The site on this Bacillota protein, which contains a ribosomal eL8/eL30/eS12/Gadd45 domain, posed a mixed chemical problem. Exposed leucine, valine and isoleucine side chains lay among charged residues and open stretches of backbone, so a partner had to cover greasy surface without stranding polar groups away from water.

Target sequence: MFEELENAENKVVGLKQLLRGLAADEVVMVYIADDADGHVKEQILSAIGEKEIHVVNVESMRELGIRCGIDVAAACAAILKN

Starting 89-residue minibinder: MSLREVMEEIAEKAGLNEEQKELLVEFAEYLVRKEGGSEEETIKVFRAAEEEVEEAKEEGASPGWIAHIYYDAAYDFMEDLRERRRRRQ

Computed backbone of the complex, before any changes:
């Protein structure tokens, strides 16, 4: 459900910020839009690897953008550890 | 040139399709209208990303991946604008 993403003060949007968070072991939850580019999805999943991180698939980039509180599309987002 | 015209030129040069182009234009307009970016600085951010875009094109990147390079530059700028506002308060 998206309530965690909508209410999170510690979220990041976009691939670069998400990958930085994964490398720093700061990510709790990952959101990926179904219509995001395949290379974007591949990089995220490769970076997650064997980590125990919850991955939520979102219907579209437009929907994910709305849930992140922006009026534009988002391919991916993450909630970071406090 | 208007912000839209500049962004359309950037998108066309990058080889983006019409849907990707419109989304990029929409993003630039959002940064200016809703996040407090100036048109000049917003354009500079996307122009600065062109080097990464050109390298990706030389490596055979898809138009979708190329579009994403610009989207990431926009997200980074959005966060910078938001941080500037927090510091002013």
């Amino acid at each position: 459900m998206f309530e965690e993403l909508e209410n999170a003060e510690n979220k990041v949007v976009g691939l670069k910020q998400l990958l930085r968070g994964l490398a720093a072991d700061e990510v709790v939850m990952v959101y990926i839009a179904d219509d995001a580019d395949g290379h974007v999805k591949e990089q995220i999943l490769s970076a997650i690897g064997e980590k125990e991180i919850h991955v939520v698939n979102v219907e579209s980039m437009r929907e994910l953008g709305i849930r992140c509180g922006i009026d534009v599309a988002a391919a991916c987002a993450a909630i970071l550890k406090n | 040139m208007s912000l839209r015209e500049v962004m359309e030129e950037i998108a066309e040069k990058a080889g983006l399709n019409e849907e990707q182009k419109e989304l990029l234009v929409e993003f630039a307009e959002y940064l200016v209208r809703k996040e407090g970016g100036s048109e000049e600085e917003t354009i500079k951010v996307f122009r600065a990303a062109e080097e990464e875009v050109e390298e990706a094109k030389e490596e055979g990147a898809s138009p979708g991946w190329i579009a994403h390079i610009y989207y990431d530059a926009a997200y980074d700028f959005m966060e910078d604008l938001r941080e500037r506002r927090r510091r002013r308060q």

All the structures and binding outcomes here were computed predictions, with nothing measured.

The starting binder met the target mainly through helices 2 and 4. Each round made one or two swaps in the parent sequence, meaning the best design up to that point.

## Round 1: positions 23 and 65

When Leu23→Ser + Trp65→Lys was applied, predicted binding went down. On helix 2, Leu23 had rested against target Ala73, a contact serine did not keep. On helix 4, Trp65 had covered target Leu15, His39, Val40 and Gln43, whereas lysine only grazed Asp37 and Gln43. Both swaps removed nonpolar surface, so either could have been responsible.

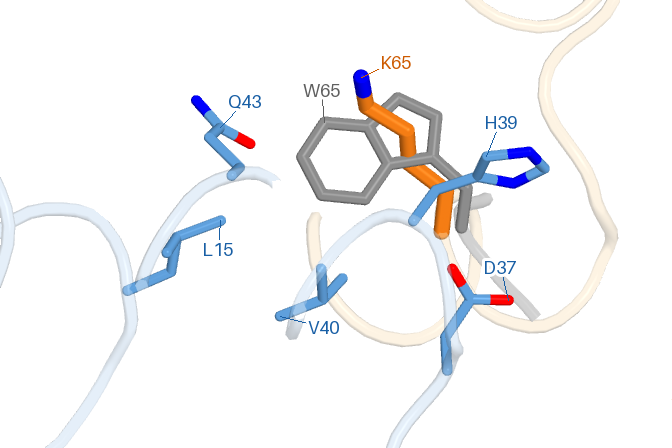
Trp65→Lys, with the old side chain gray, the new one orange, and target Leu15, Asp37, His39, Val40 and Gln43 blue. In every panel, a dashed line is a polar contact in that particular model; the text goes by what most predictions agree on, which may be fewer bonds.

## Round 2: positions 27 and 75

With Phe27→Met + Tyr75→Phe, modelled binding stayed about level. Methionine took over the helix 2 contact with target Val72. On helix 4, removing the tyrosine hydroxyl cost a hydrogen bond to the target's Ala73 backbone, but the ring kept Val13 and Gly14 and added Ile70 and Ala74. Binder Asp76 and Met78 lost their respective contacts with target Gln17 and Ile70, so gains and losses may have cancelled. Neither swap was kept.

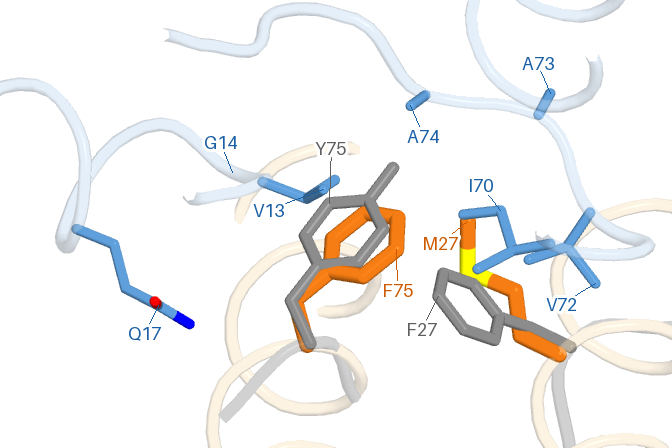
Phe27→Met + Tyr75→Phe with target Val13, Gly14, Ile70, Val72, Ala73 and Ala74.

## Round 3: position 70

For the binder carrying Tyr70→Phe, predicted association was on par with the parent sequence. Neither ring at this helix 4 position engaged the target consistently, which probably made the hydroxyl dispensable. Binder Leu23 slipped off target Ala73 without evident cost, and the parent sequence stood.

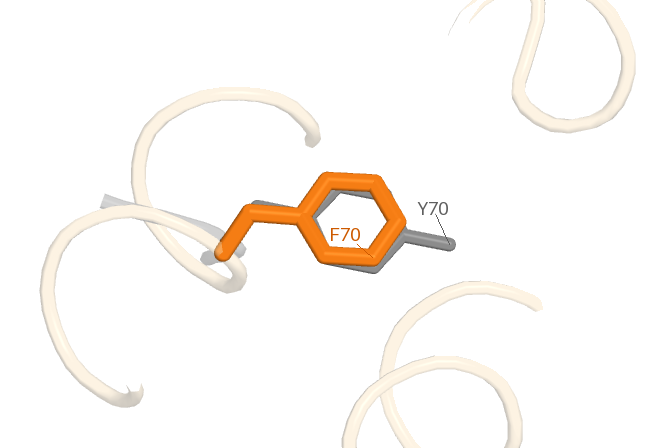
Tyr70→Phe, with no target residue near enough to draw.

## Round 4: positions 30 and 72

Applying Tyr30→His + Asp72→Tyr sent predicted binding down sharply. Tyr30, on helix 2, had lain across target Ile70, Asp71 and Val72. Asp72, on helix 4, had nestled against target Leu15 and Lys16 and hydrogen-bonded to their backbone, a natural job for a small carboxylate facing amide NH groups. A bulky phenol seemed ill suited to that job, but the variant could not be placed reliably, and the two effects were inseparable.

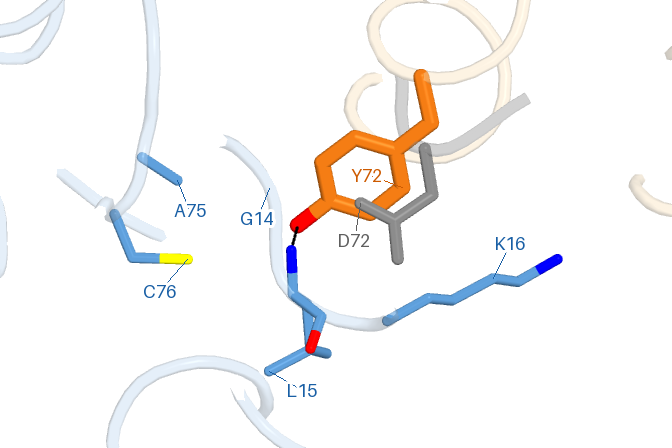
Asp72→Tyr with target Gly14, Leu15 and Lys16.

## Round 5: positions 30 and 68

With Tyr30→His + His68→Tyr, computed binding fell. The smaller ring at 30 held target Asp71 and Val72 but let go of Ile70. On helix 4, Tyr68 retained histidine's contacts with target Leu15 and Val40, reached Ala75 and hydrogen-bonded to the Leu15 backbone. Either the loss at 30 outweighed these additions, or perhaps the larger ring at 68 carried a cost of its own.

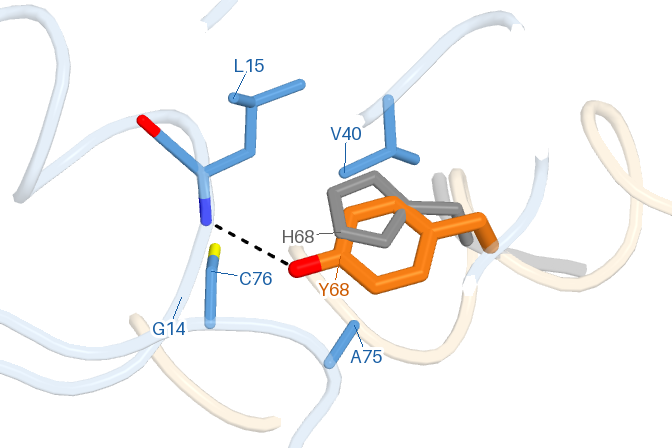
His68→Tyr with target Leu15, Val40 and Ala75.

## Round 6: positions 65 and 72

For Trp65→Arg + Asp72→Tyr, association was predicted to be strongly disfavored relative to the parent sequence. The pair removed both the indole lying over target Leu15 and Val40 and the carboxylate bound to the adjacent backbone. No trustworthy bound arrangement emerged, so the new side chains' contacts were unknown.

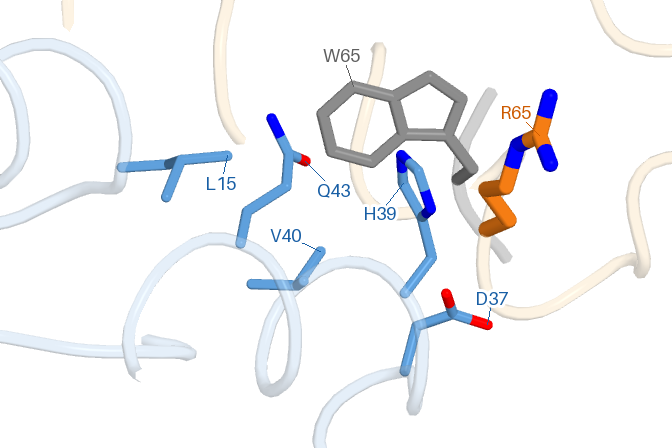
Trp65→Arg with target Leu15, His39, Val40 and Gln43.

## Round 7: position 72

When Asp72→Leu was applied alone, predicted binding dropped steeply. The binder no longer had a well-defined position on the target. Leucine is close to aspartate in size and branching, but its side chain cannot accept hydrogen bonds. I inferred that the backbone of target Leu15 and Lys16 needed a polar partner, and that merely filling the space was insufficient.

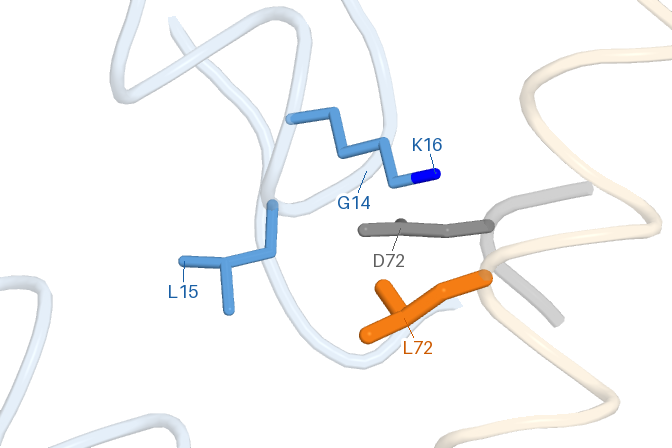
Asp72→Leu with target Gly14, Leu15 and Lys16.

## Round 8: position 68

With His68→Gln, modelled binding went up, and this design became the parent sequence. Glutamine touched the same target residues as histidine, Leu15 and Val40, so those contacts did not explain the gain. A flexible amide may simply have settled against them more comfortably than a rigid ring.

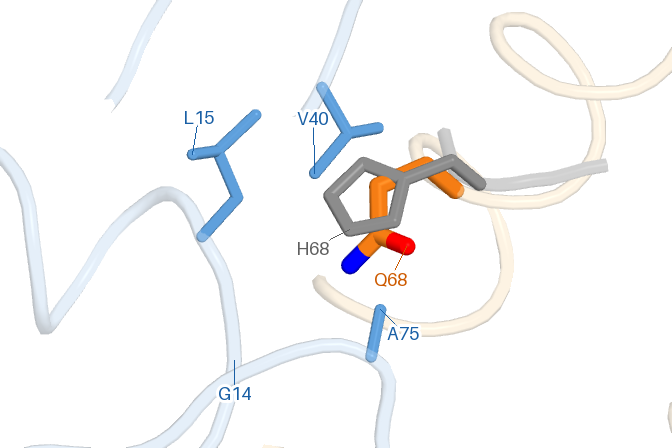
His68→Gln with target Gly14, Leu15, Val40 and Ala75.

## Round 9: positions 26 and 75

For the binder carrying Glu26→Gln + Tyr75→His, predicted association was weaker than for the new parent sequence. There, Glu26 on helix 2 had formed a salt bridge with target Arg62; neutral glutamine only brushed Val72. His75 stayed on target Val13 and Gly14 but traded the Ala73 hydrogen bond for one from its own backbone to Gln17. Binder Asp76 regained a salt bridge to target Arg20, apparently too little to offset the lost charge pair, the smaller and more polar ring, or both.

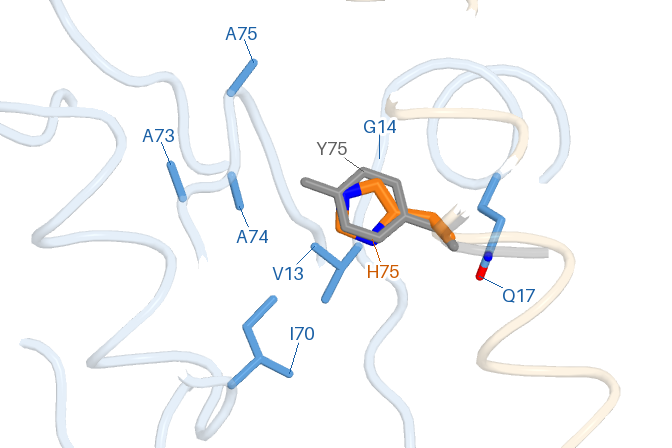
Tyr75→His with target Val13, Gly14, Gln17 and Ala73.

## Round 10: position 72

Applied to the parent sequence carrying Gln68, Asp72→Leu again lowered predicted binding greatly. The carboxylate that had engaged the backbone of target Leu15 and Lys16 was gone, and the complex could not be modelled with confidence. The improvement one helical turn away had not made aspartate expendable.

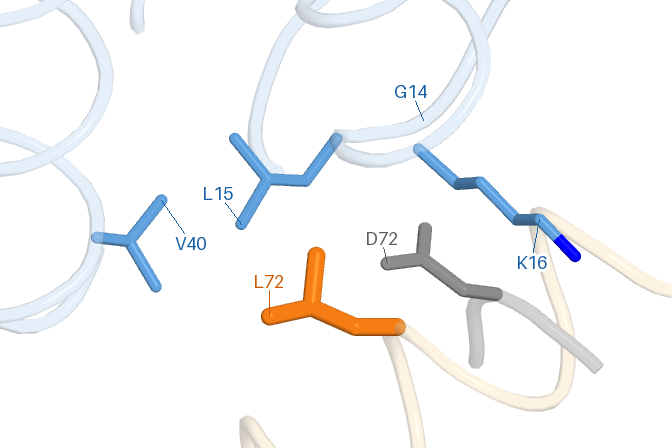
Asp72→Leu with target Gly14, Leu15, Lys16 and Val40.

## Round 11: position 27

With Phe27→Leu, computed binding stayed put, and the swap was not retained. Leucine leaned on target Val72 as phenylalanine and methionine had, suggesting that this contact did not require an aromatic ring. The salt bridge from binder Lys34 to target Asp71 disappeared with no apparent penalty.

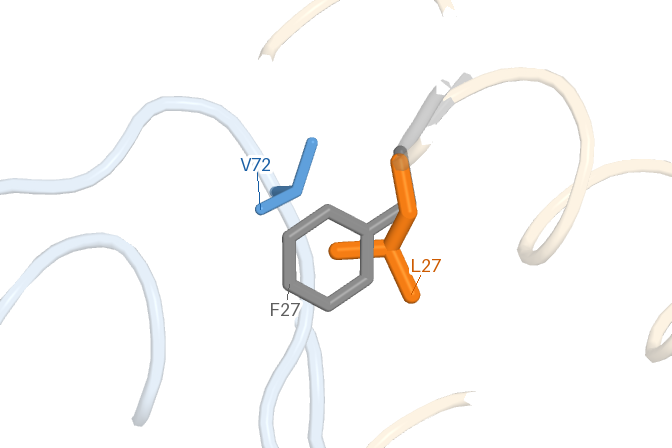
Phe27→Leu with target Val72.

## Round 12: position 75

For Tyr75→Trp, modelled association was disfavored relative to the parent sequence. The indole kept target Val13 and Gly14 and added Ile70 and Ala74, but gave up the Ala73 hydrogen bond. Elsewhere, binder Met78 left target Ile70, binder Lys34 lost its salt bridge, and binder Glu19 came near the like-charged target Asp35. The larger ring may have nudged the whole binder out of register.

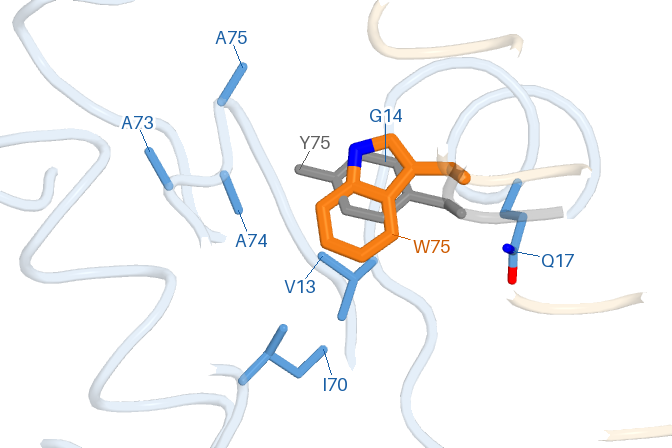
Tyr75→Trp with target Val13, Gly14, Ile70, Ala73 and Ala74.

## Round 13: positions 68 and 72

When Gln68→Val + Asp72→Gln was applied, predicted binding fell a long way. Val68 touched target Val40 but missed Leu15. Gln72 preserved the hydrogen bonds to the target backbone and added one to Gln17, yet also stopped packing against Leu15. Target Lys16 switched its salt bridge from binder Glu52 to Asp76. Hydrogen bonds alone thus seemed insufficient: the missing charge at 72 or the poorer cover of Leu15 could have mattered.

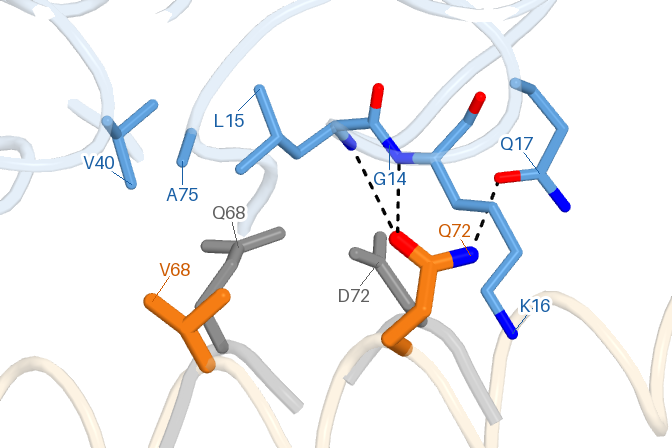
Gln68→Val + Asp72→Gln with target Leu15, Lys16, Gln17 and Val40.

## Round 14: position 23

Making Leu23→Met left expected binding about where it was. The longer side chain kept target Ala73 and extended to Met61 and Arg62. Any benefit was perhaps spent on ordering a flexible methionine, and leucine stayed in the parent sequence.

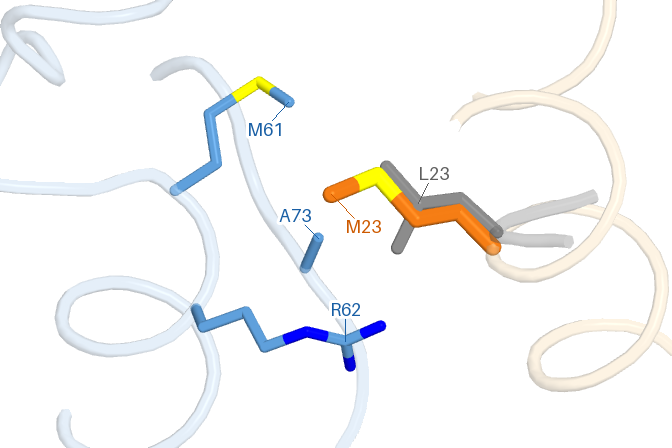
Leu23→Met with target Met61, Arg62 and Ala73.

## Round 15: positions 65 and 72

For the binder carrying Trp65→Tyr + Asp72→Tyr, predicted association was far weaker than for the parent sequence. No dependable complex was obtained, leaving open whether tyrosine could cover the indole's patch around target His39 and Val40. Since replacing Asp72 alone had already been so costly, this round said little about position 65.

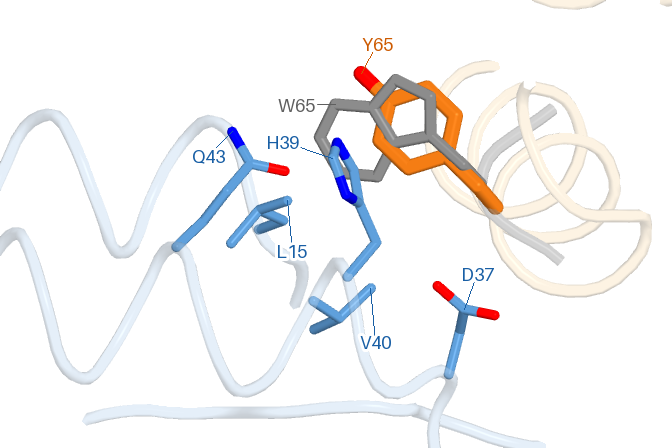
Trp65→Tyr with target Leu15, His39, Val40 and Gln43.

## Round 16: positions 17 and 75

When Asn17→Thr + Tyr75→Phe was applied, predicted binding rose, and both swaps joined Gln68 in the parent sequence. Binder position 17, in a loop, made no lasting target contact before or after. Phe75 exchanged the hydrogen bond to target Ala73 for nonpolar contact with Ile70 and Ala74, kept Val13 and Gly14, and bonded through its backbone to target Gln17. Binder Tyr71 also met target Met61, and binder Asp76 paired with target Arg20. Better packing was a plausible cause, but Phe75 had been in a neutral pair in round 2, and neither swap was tested alone.

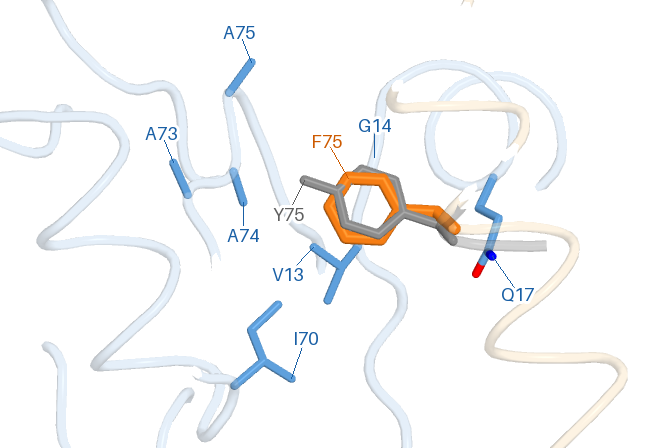
Tyr75→Phe with target Val13, Gly14, Gln17, Ile70 and Ala74.

## Round 17: positions 68 and 76

With Gln68→Asn + Asp76→Glu, modelled binding held roughly steady, and the pair was set aside. The shorter amide still reached target Leu15 and Val40, while the longer acid on helix 4 still paired with target Arg20. Binder Tyr71 lost target Met61, but conserving the functional groups seemed to make the changes in length tolerable.

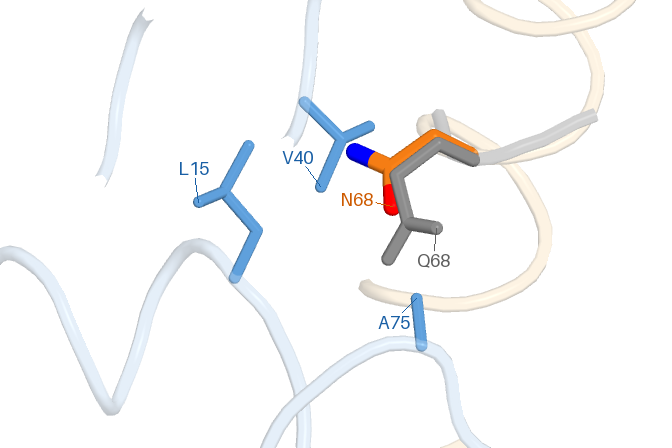
Gln68→Asn with target Leu15, Val40 and Ala75.

## Round 18: positions 23 and 65

For Leu23→Phe + Trp65→Arg, computed association was heavily disfavored. The binder could not be positioned convincingly even though Asp72 was intact. Charged arginine was probably a poor substitute for the indole over target Leu15 and Val40, although phenylalanine might also have crowded the spot where leucine had met target Ala73.

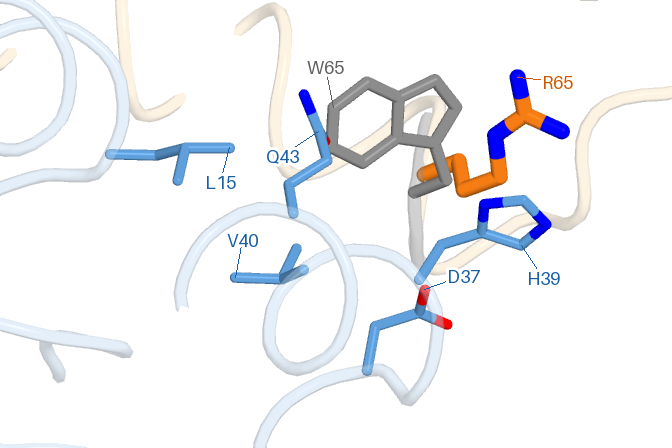
Trp65→Arg with target Leu15, Asp37, His39, Val40 and Gln43.

## Round 19: positions 23 and 68

When Leu23→Ala + Gln68→Asn was applied, predicted binding stayed essentially flat, and neither swap was adopted. Alanine gave up target Ala73, while asparagine again held target Leu15 and Val40. That Leu23 could be trimmed so cheaply pointed, indirectly, to the loss of Trp65 as the main cost in round 1.

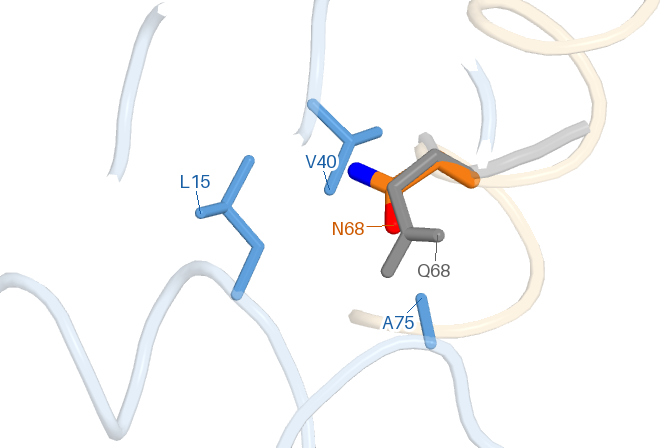
Gln68→Asn beside target Leu15, Val40 and Ala75.

## The resulting design

The best design was that of round 16, carrying Asn17→Thr + His68→Gln + Tyr75→Phe. Its interface was modelled with confidence, and its predicted binding was far better than at the start.

Final sequence: MSLREVMEEIAEKAGLTEEQKELLVEFAEYLVRKEGGSEEETIKVFRAAEEEVEEAKEEGASPGWIAQIYYDAAFDFMEDLRERRRRRQ

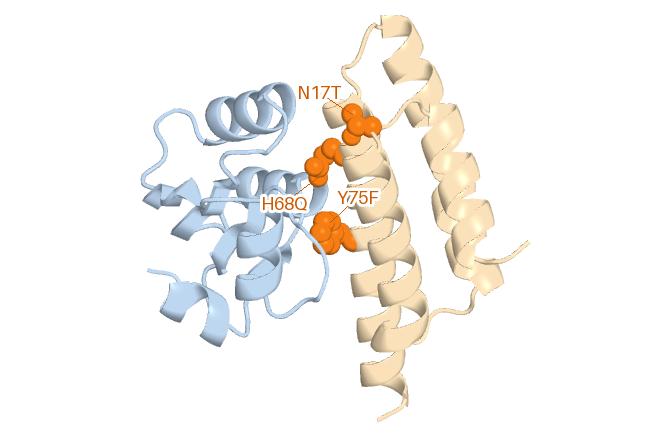
The final complex, with the target pale blue, the binder pale orange, and binder Thr17, Gln68 and Phe75 as orange spheres.

## What the target wanted

The predictions favored an interface carried by binder helix 4. The clearest preference was for Asp72, a short carboxylate against the backbone of target Leu15 and Lys16; every design with leucine, tyrosine or glutamine there fared far worse. They also favored the broad indole of Trp65 over target Leu15, His39, Val40 and Gln43, though it was only ever replaced in pairs. Position 68 suited an amide, with glutamine beating histidine and asparagine appearing comparable to glutamine. Position 75 suited a six-membered aromatic ring over target Val13 and Gly14, and 76 accepted either acid opposite target Arg20.

Helix 2 was more forgiving, taking several nonpolar side chains at 23 and 27, although paired swaps argued for keeping Tyr30 on the target's Ile70 loop and Glu26 opposite target Arg62. The changes to avoid, on these predictions, were replacing Asp72, putting a positive charge at 65, using tryptophan at 75 and, less certainly, using histidine at 75 or tyrosine or valine at 68.